The binder covers a mostly helical surface, where charged side chains border hydrophobic patches, on a nucleotidyl transferase AbiEii/AbiGii toxin family protein from Amycolatopsis. Every structure and binding effect described here is computed, not measured.

The target sequence is: MGPTFDPEELAGRKVVALFDRAEARDFTDVYALTTRYPKDVLLARAADLDPGFTSAVFSEMLNTLKRFTDTELAV

The starting binder, an antibody Fv, is: VH: EVQLVESGGGLVQPGGSLRLSCAASGFTNDLYIMHWVRQAPGKGLEWVARIFVKFSLTRYADSVKGRFTISADTSKNTAYLQMNSLRAEDTAVYYCARKEVDLPGVDNIEVYWGQGTLVTVSS VL: DIQMTQSPSSLSASVGDRVTITCRASQDISLDGENDLAWYQQKPGKAPKLLIYWADRLQSGVPSRFSGSGSGTDFTLTISSLQPEDFATYYCQQTFTRQPTFGQGTKVEIK

Co-folded model of the target and the binder:
Amino acid sequence: MGPTFDPEELAGRKVVALFDRAEARDFTDVYALTTRYPKDVLLARAADLDPGFTSAVFSEMLNTLKRFTDTELAV
Amino acid sequence: EVQLVESGGGLVQPGGSLRLSCAASGFTNDLYIMHWVRQAPGKGLEWVARIFVKFSLTRYADSVKGRFTISADTSKNTAYLQMNSLRAEDTAVYYCARKEVDLPGVDNIEVYWGQGTLVTVSS
Amino acid sequence: DIQMTQSPSSLSASVGDRVTITCRASQDISLDGENDLAWYQQKPGKAPKLLIYWADRLQSGVPSRFSGSGSGTDFTLTISSLQPEDFATYYCQQTFTRQPTFGQGTKVEIK
């Protein structure tokens, strides 16, 4: 299982990275994931990596991403 | 003008407790991470804990996990470090640092530091 | 935890010298080609000051004699022409993981 992650595991890692680093690319990466994966999949994969990552935290993340819509996160 | 001011340091016996405060003023961004970083006398920097304040997500160094708790009160613009079961090796200057979240497309990092507060754990 | 190892632990140099400080991470600290490494300067009695982020990006207000390079696990901070005000201790920090650890520091003394 070297540097090649399965897609859902990589998605979970990117969600957690947003909270660990909080850098511009982390917001962009997670925004893209929300268009590709159901929210419950992203939550489940993130919670596997970080047991403190709850549905309440995830909902607040989704609300925060809305502040960066249109001009800031879109390609 | 932005400012971070630590307080709450002092002398305490091993096994004792202290609560450090980091009061912030002049900041407008509500997306930020607060860190505590310590430096033992004559030693290097050691990261201790952090909180992504909006989400209340916390992380701890292994050396303090289970003994220290980071928290924040956004109504007071203040972060805290509750330190329990203190040991002599916890003696250090404790700095708070604030990393503000950059917007996508802005290639910049803003990190602000306080001046530190001294904690001495001595029997 | 990712361990960060700096070399040397201290050095002495003259004004005008080129100084290099190395930092090695115990594992690769890159994500999608960007290296999550910072360099800090700390003068006695002061809080640390960010010099370089993402391994090679110069922070605003930092003199251009400072530069960073490297990738993966091996990184370098260079001061191209040492000045008297560069007397300080320098730290690398990885910001790749949830535990953003520092190197042990490199003390630079001016002769």
């Amino acid at each position: 299982m070297g540097p090649t992650f399965d897609p859902e595991e990589l998605a979970g890692r990117k969600v957690v990275a947003l909270f660990d680093r909080a850098e511009a690319r982390d917001f962009t990466d997670v925004y893209a994931l929300t268009t590709r994966y159901p929210k419950d999949v992203l939550l489940a994969r993130a919670a596997d990596l970080d047991p403190g990552f709850t549905s309440a935290v995830f909902s607040e993340m989704l609300n925060t991403l809305k502040r960066f819509t249109d001009t800031e996160l879109a390609v | 003008e932005v400012q971070l001011v630590e307080s709450g340091g002092g002398l305490v016996q091993p096994g004792g407790s202290l609560r450090l405060s980091c009061a912030a003023s002049g900041f407008t961004n509500d997306l930020y991470i607060m860190h505590w970083v310590r430096q033992a006398p004559g030693k290097g920097l050691e990261w201790v804990a952090r909180i992504f304040v909006k989400f209340s997500l916390t992380r701890y160094a292994d050396s303090v996990k289970g003994r220290f708790t980071i928290s924040a009160d956004t109504s007071k613009n203040t972060a805290y470090l509750q330190m329990n079961s203190l040991r002599a090796e916890d003696t250090a200057v404790y700095y708070c640092a604030r990393k503000e979240v950059d917007l996508p497309g802005v290639d910049n990092i803003e990190v602000y530091w306080g001046q530190g507060t001294l904690v001495t754990v001595s029997s | 935890d990712i361990q960060m190892t700096q070399s040397p632990s201290s050095l002495s140099a003259s004004v005008g010298d080129r100084v290099t400080i190395t930092c090695r991470a115990s594992q690769d600290i890159s994500l999608d080609g960007e290296n999550d490494l910072a360099w800090y300067q700390q003068k006695p009695g002061k809080a640390p000051k960010l010099l370089i982020y993402w391994a090679d990006r110069l922070q605003s207000g930092v003199p251009s004699r400072f530069s960073g390079s490297g990738s993966g696990t091996d990184f370098t901070l260079t001061i191209s022409s040492l000045q008297p005000e560069d007397f300080a201790t320098y730290y690398c920090q990885q910001t790749f993981t949830r535990q953003p650890t520092f190197g042990q520091g490199t003390k630079v003394e001016i002769k």

Numbering is sequential along each chain. Binder residues are marked heavy-chain or light-chain, and unmarked ones belong to the target. Each round starts from the baseline, the best design so far.

Do heavy-chain I33E, K99E and P104G tighten or loosen binding? The original isoleucine rests on Ala22, the lysine bonds to Glu23 and the Arg21 backbone, and the proline lies against Phe68, Glu72 and Leu73.

Predicted binding is far looser, so the baseline stays. The variant cannot be placed reliably, leaving its contacts unknown. Plausibly, the new acids repel Glu23 while glycine removes packing and loop stiffness.

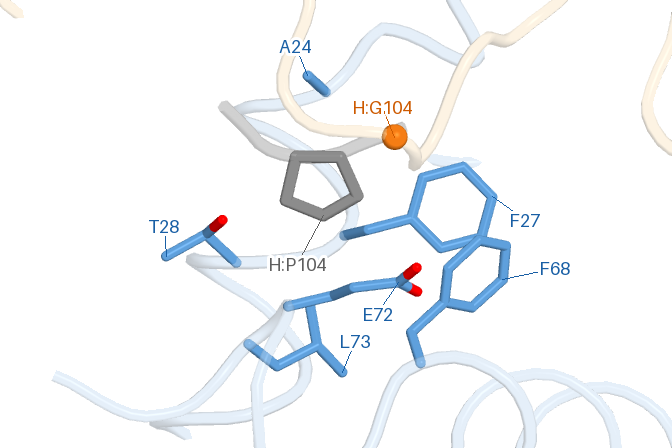
Heavy-chain P104G is overlaid on the earlier pose near Phe68, Glu72 and Leu73, with the old side chain gray, the new orange and the target blue. Each close-up shows one of several predicted models, with close polar atoms joined by dashes; the text goes by what most predictions agree on, which may be fewer bonds.

What follows from heavy-chain I33N with light-chain T95Y? The isoleucine sits against Ala22, and the threonine grazes Arg21.

Much stronger engagement is predicted, and the pair enters the baseline. Heavy-chain Asn33 hydrogen-bonds to the backbone of Arg21 and Ala22, while light-chain Tyr95 bonds to Arg21 through its own backbone. Heavy-chain Arg50 trades its Asp20 salt bridge for a bond to that residue's backbone. An amide probably suits exposed backbone better than a hydrocarbon does, though this round cannot separate the swaps.

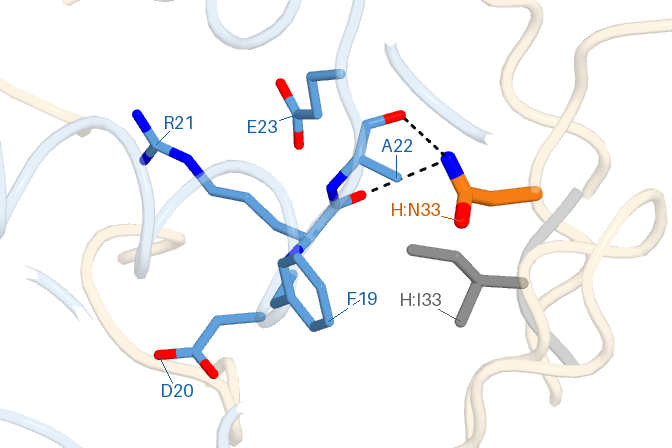
Heavy-chain I33N is shown with Arg21, Ala22 and their neighbors.

Would skipping heavy-chain L31Q and F55M mean missing a better binder? Both old residues touch Thr64, and the phenylalanine also covers Glu60 and Met61.

No, predicted binding declines, and both are dropped. The glutamine moves onto Arg67 and Phe68, while the methionine keeps only Glu60 and Met61. Uncovering Thr64 may be the cost.

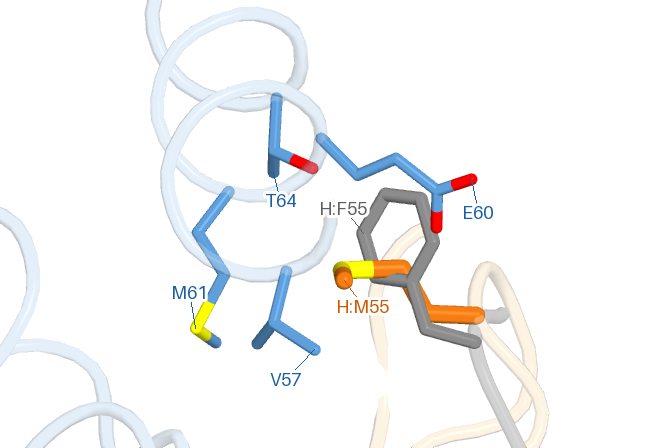
Heavy-chain F55M appears beside Glu60, Met61 and Thr64.

Would the binder hold more firmly with heavy-chain D30S? This CDR-H1 aspartate forms a salt bridge with Arg67.

No, the modelled hold is less firm, so aspartate stays. Serine only brushes Phe68, and heavy-chain Phe55 slips off Thr64. The lost charge pair is the likely cause.

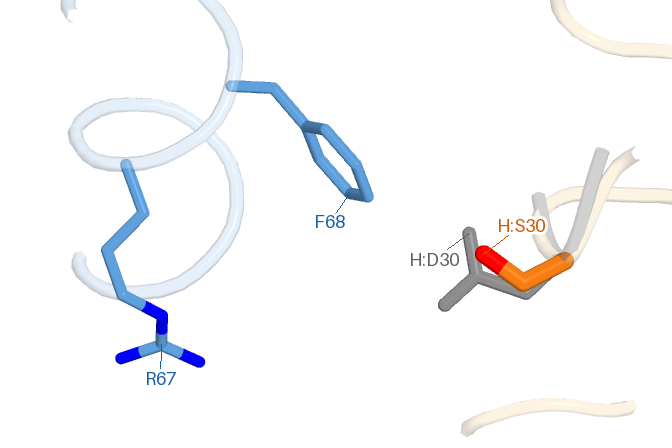
Heavy-chain D30S is drawn with Arg67 and Phe68.

What happens with heavy-chain N33G and P104G? The asparagine bonds to the backbone of Arg21 and Ala22, and the proline leans on Glu72.

Predicted binding weakens, and neither is kept. The first glycine makes no lasting contact, and the second hardly reaches Glu72. Heavy-chain Arg50 also lets go of Phe19 and Arg21. Missing bonds and floppier loops could both contribute.

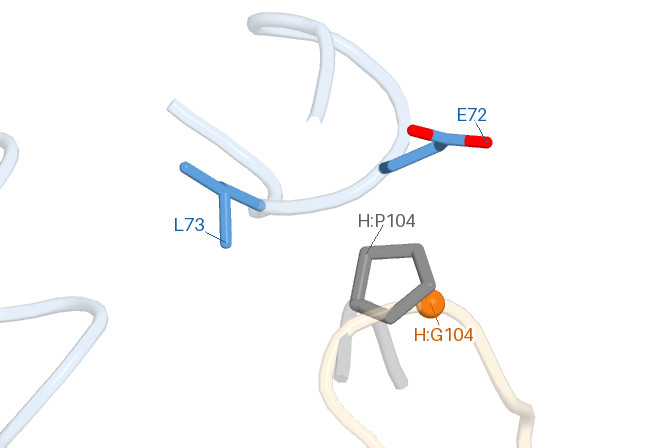
Heavy-chain P104G is shown near Glu72 and Leu73.

Is binding tighter or looser with heavy-chain D30Q, which replaces the aspartate paired with Arg67?

It is predicted to be looser, so the baseline stands. Glutamine merely skims Phe68, although heavy-chain Leu31 gains packing there. Since serine also falls short, the negative charge seems to matter more than polarity alone.

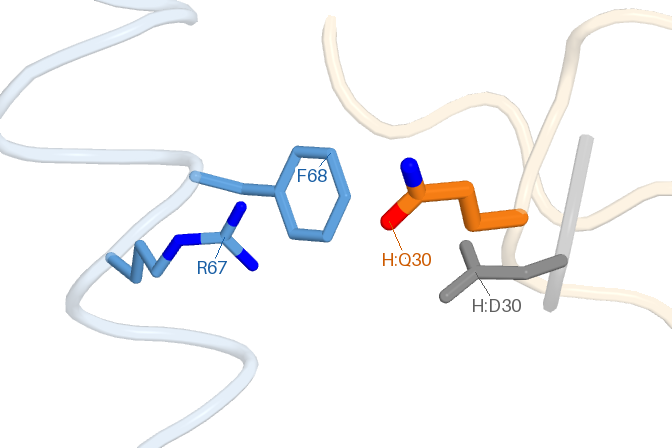
Heavy-chain D30Q appears with Arg67 and Phe68.

How does engagement respond to heavy-chain K54L and S56G with light-chain Y95T? The lysine touches Thr64 near the like-charged Arg67, the serine has no stable contact, and the tyrosine's backbone bonds to Arg21.

Essentially no change is predicted, and the baseline remains. Leucine grazes Thr64 and Arg67, glycine has no partner, and threonine keeps the backbone bond. Relief of repulsion may offset lost packing. The tyrosine ring looks dispensable, which points toward heavy-chain Asn33 for the earlier gain.

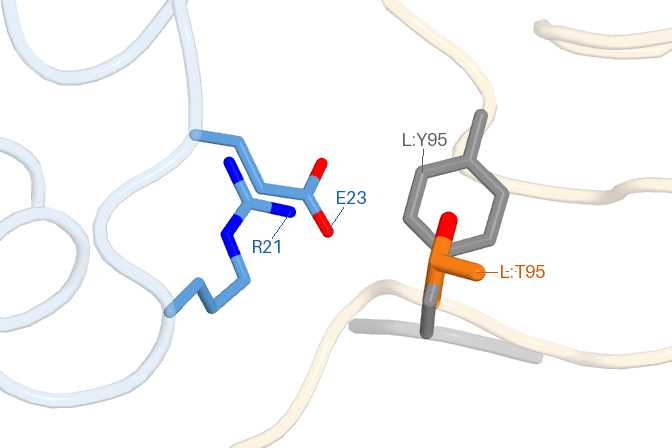
Light-chain Y95T is drawn beside Arg21 and Glu23.

Would leaving out heavy-chain G105R forfeit a better binder? This CDR-H3 glycine has no persistent contact with the target.

Yes, predicted binding improves, and the swap joins the baseline. Arginine finds no steady partner either, so the contacts do not explain the gain. An effect on loop shape or overall charge is possible.

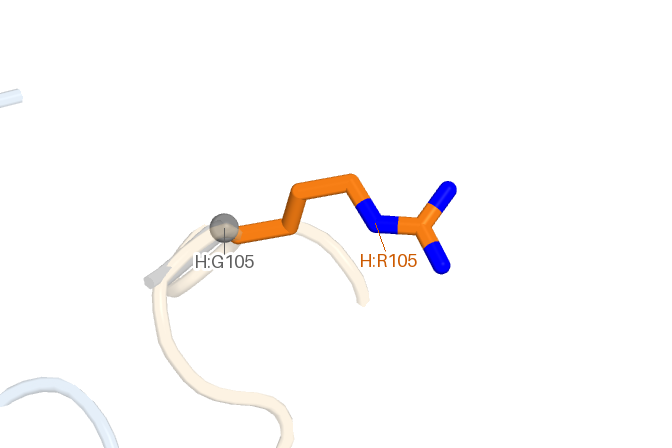
Heavy-chain G105R is shown with no target residue close enough to draw.

Would heavy-chain N33Y, F52M and V106D give a firmer hold? The asparagine bonds to Arg21 and Ala22, the phenylalanine meets Ala22, Phe27 and Met61, and the valine nestles against Ala24, Arg25 and Thr28.

No, the computed hold is far weaker, and all are discarded. Tyrosine preserves the backbone bonds, but methionine loses Met61, and aspartate retains only Ala24 while sitting near Glu23. Charge repulsion and thinner hydrophobic packing probably combine.

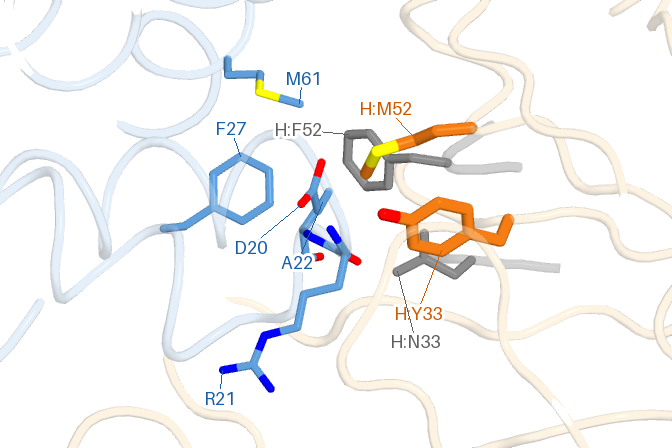
Heavy-chain N33Y and F52M appear with Arg21, Ala22, Phe27 and Met61.

What do heavy-chain N33K and D107N with light-chain D36T do to binding? The asparagine holds the backbone of Arg21 and Ala22, the heavy-chain aspartate lacks a steady partner, and the light-chain aspartate pairs with Arg21.

Predicted binding is roughly unchanged, so none carries forward. Lysine keeps the backbone bonds and adds a salt bridge to Glu23, and the new asparagine hydrogen-bonds to Arg25. Threonine gives up the Arg21 bridge, so gains and losses may cancel.

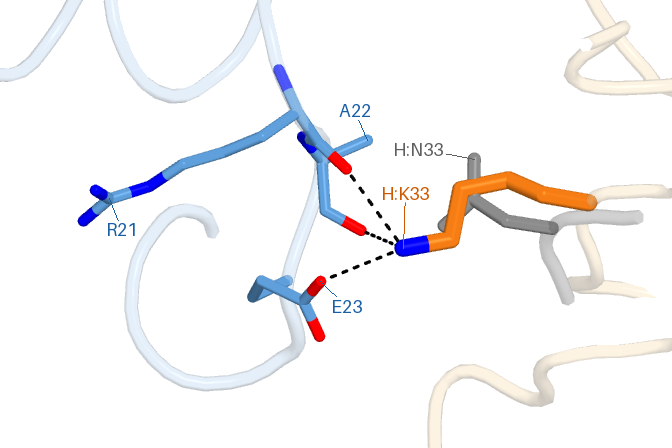
Heavy-chain N33K is drawn with Arg21, Ala22 and Glu23.

Does a variant with heavy-chain L57E, R59Y and K99R bind more tightly or more loosely? The leucine covers Val57 and Met61, the arginine pairs with Asp20, and the lysine pairs with Glu23.

It is expected to bind far more loosely and is set aside. The pose shifts, with glutamate scarcely reaching Phe19 and tyrosine lying against Asp20 without a salt bridge. The new arginine keeps the Glu23 bridge, so the likelier problems are an acid facing a hydrophobic patch and the charge lost beside Asp20.

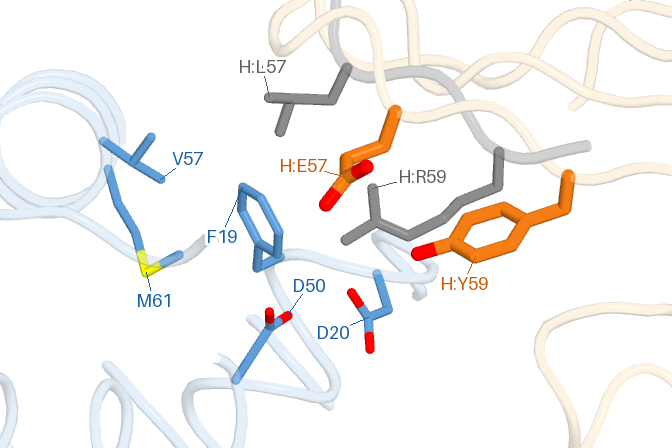
Heavy-chain L57E and R59Y are shown with Phe19, Asp20, Val57 and Met61.

What is the consequence of heavy-chain V106Y, where valine contacts Ala24, Arg25 and Thr28?

Predicted engagement stays about level, and valine remains. Tyrosine keeps those contacts and extends to Ala74. The site apparently has room for a ring without rewarding it.

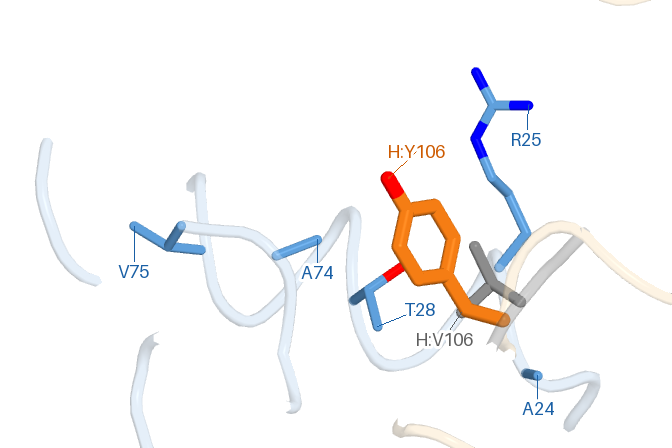
Heavy-chain V106Y appears among Ala24, Arg25, Thr28 and Ala74.

Is a better binder missed by omitting heavy-chain L57F and P104S with light-chain Y95G? The leucine touches Val57 and Met61, the proline touches Glu72, and the tyrosine's backbone bonds to Arg21.

No, modelled binding declines, and the baseline holds. Phenylalanine adds Phe19, but serine and glycine only brush their old partners, and heavy-chain Asp30 loses its Arg67 bridge. These scattered losses probably outweigh the added packing.

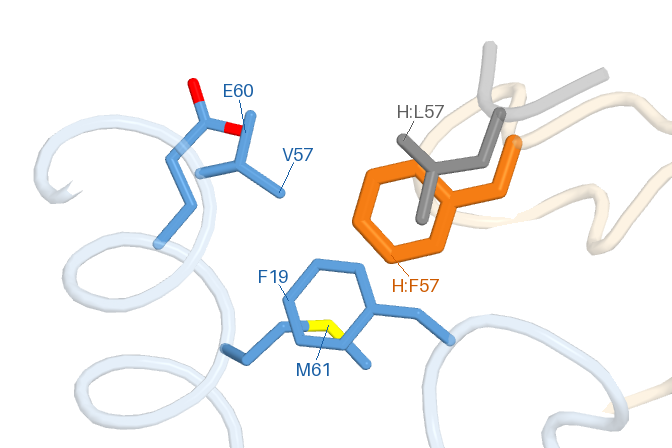
Heavy-chain L57F is drawn with Phe19, Val57 and Met61.

Would the grip be firmer with heavy-chain V101I and light-chain D28W? The valine lies against Glu23, Ala24 and Phe27, and the aspartate just reaches Pro3.

No, the predicted grip is about as firm as before, and neither is adopted. Isoleucine keeps Ala24 and Phe27, while tryptophan spreads over Met1, Gly2 and Pro3. Chain ends are often mobile, so covering this one may be worth little.

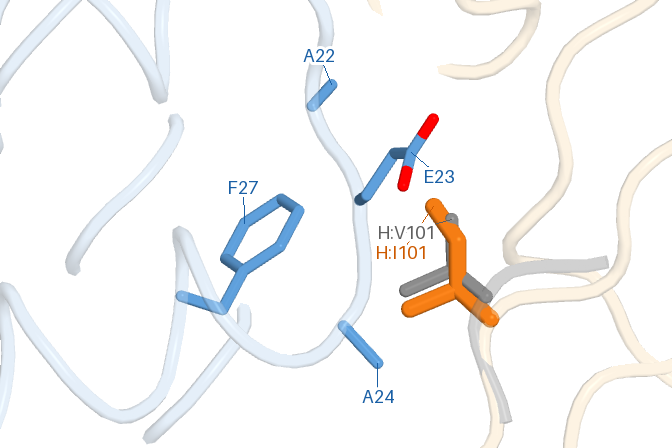
Heavy-chain V101I is shown beside Glu23, Ala24 and Phe27.

What happens if heavy-chain R59K replaces an arginine that forms a salt bridge with Asp20?

Computed binding gets weaker, so arginine stays. Lysine keeps the bridge and also presses against Asp20, so the contacts offer no clear explanation. Arginine's broad, flat guanidinium group may give better hydrogen-bond geometry.

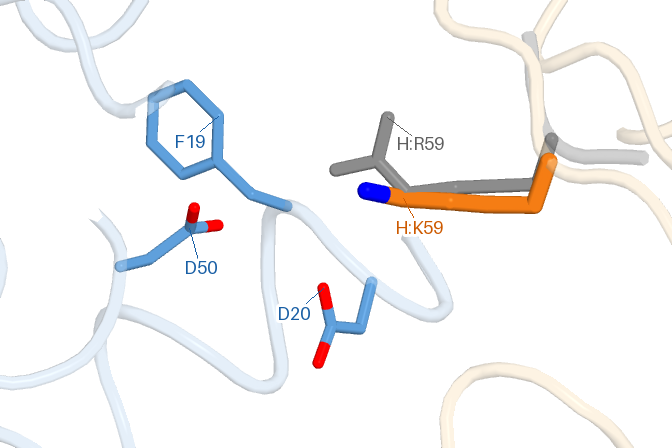
Heavy-chain R59K appears with Phe19, Asp20 and Asp50.

Do heavy-chain R50Y and R59V with light-chain R98K make binding tighter or looser? The first arginine bonds to the backbone of Phe19 and Asp20 and rests on Arg21, the second pairs with Asp20, and the third bridges Asp20 and Asp50.

Far looser binding is predicted, and all are dropped. Tyrosine keeps only the Asp20 backbone bond, valine loses touch, and lysine contacts Asp20 but bridges only Asp50. Dismantling the network around Asp20 is the likely cause.

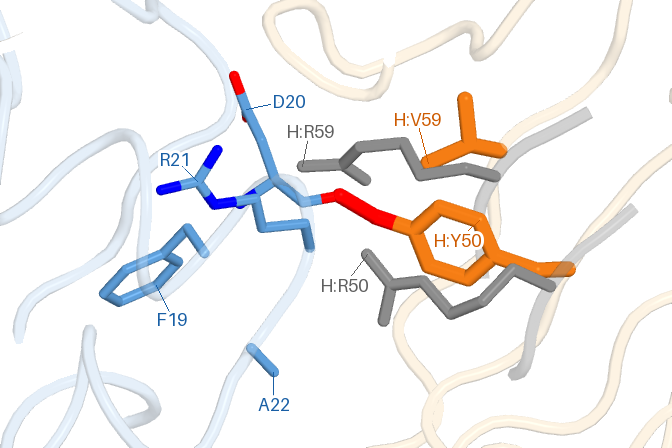
Heavy-chain R50Y and R59V are drawn with Phe19, Asp20 and Arg21.

How do light-chain E34D and Y95G affect engagement? The glutamate bridges Arg21 and Arg25, and the tyrosine's backbone bonds to Arg21.

No real change is expected, and the baseline is retained. The shorter aspartate reaches only Arg25, and glycine makes slight contact with Arg21. These links to Arg21 may be expendable because it has other partners.

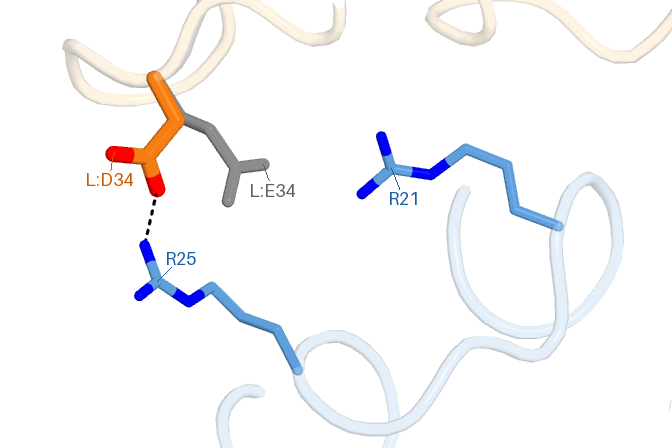
Light-chain E34D is shown with Arg21 and Arg25.

Would passing over heavy-chain M34I with light-chain Y95T and T97S mean missing a better binder? The methionine has no regular target contact, the tyrosine's backbone bonds to Arg21, and the threonine grazes Arg21.

Yes, predicted binding is better, and all three enter the baseline. Their own contacts are unchanged, while heavy-chain Leu31 gains Thr64 and light-chain Leu31 leaves Leu10. This hardly explains the gain. Subtle loop repositioning is possible, but no single swap can be credited.

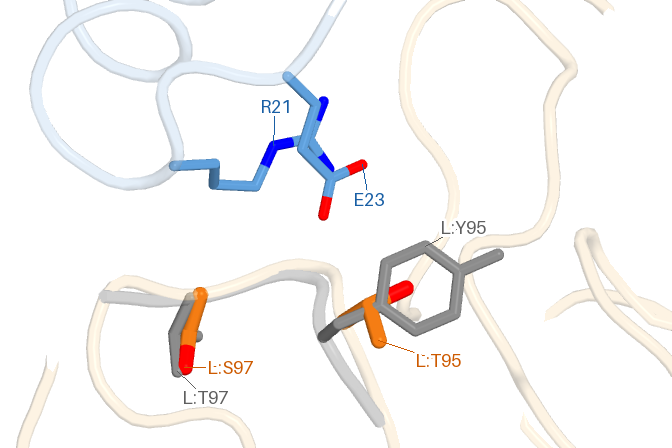
Light-chain Y95T and T97S appear near Arg21 and Glu23.

This last baseline is the best design overall and is predicted to bind far better than the start. It carries heavy-chain I33N, M34I and G105R and light-chain T97S, with light-chain Thr95 restored.

Its sequence is: VH: EVQLVESGGGLVQPGGSLRLSCAASGFTNDLYNIHWVRQAPGKGLEWVARIFVKFSLTRYADSVKGRFTISADTSKNTAYLQMNSLRAEDTAVYYCARKEVDLPRVDNIEVYWGQGTLVTVSS VL: DIQMTQSPSSLSASVGDRVTITCRASQDISLDGENDLAWYQQKPGKAPKLLIYWADRLQSGVPSRFSGSGSGTDFTLTISSLQPEDFATYYCQQTFSRQPTFGQGTKVEIK

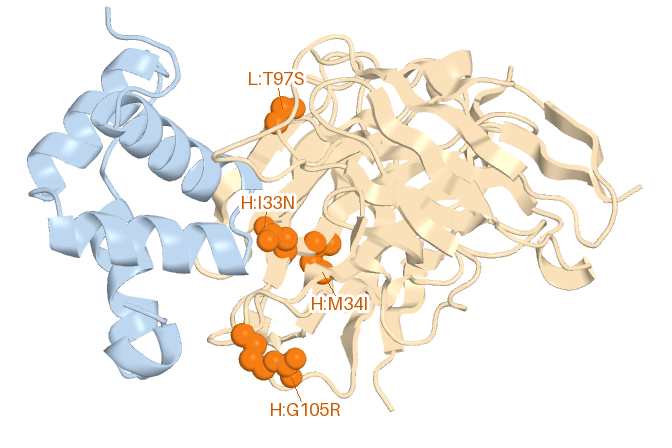
The final complex shows the target in pale blue, the binder in pale orange and side chains that differ from the start as orange spheres.

The predictions favor a binder that satisfies the target's backbone from Phe19 to Ala22, using heavy-chain Arg50 and a hydrogen-bonding side chain such as asparagine at heavy-chain position 33. They also favor matched charges: heavy-chain Arg59 (in preference to lysine) and light-chain Arg98 at Asp20, heavy-chain Lys99 at Glu23, and heavy-chain Asp30 at Arg67. Light-chain acids face Lys14, Arg21 and Arg25, with some apparent slack around Arg21.

The favored packing comes from aromatic heavy-chain Phe52 and Phe55 and aliphatic heavy-chain Leu57 around Met61, along with nonpolar CDR-H3 residues over Ala24, Phe27 and Phe68. Heavy-chain Arg105 helps predicted binding without any steady contact, whereas extra bulk at the rim brings no evident benefit.

The clearest thing to avoid is neutralizing heavy-chain Asp30. On the less certain evidence of combined swaps, the predictions also disfavor acids near Glu23 or the Val57 and Met61 patch, removing the arginines around Asp20, and giving up heavy-chain Pro104.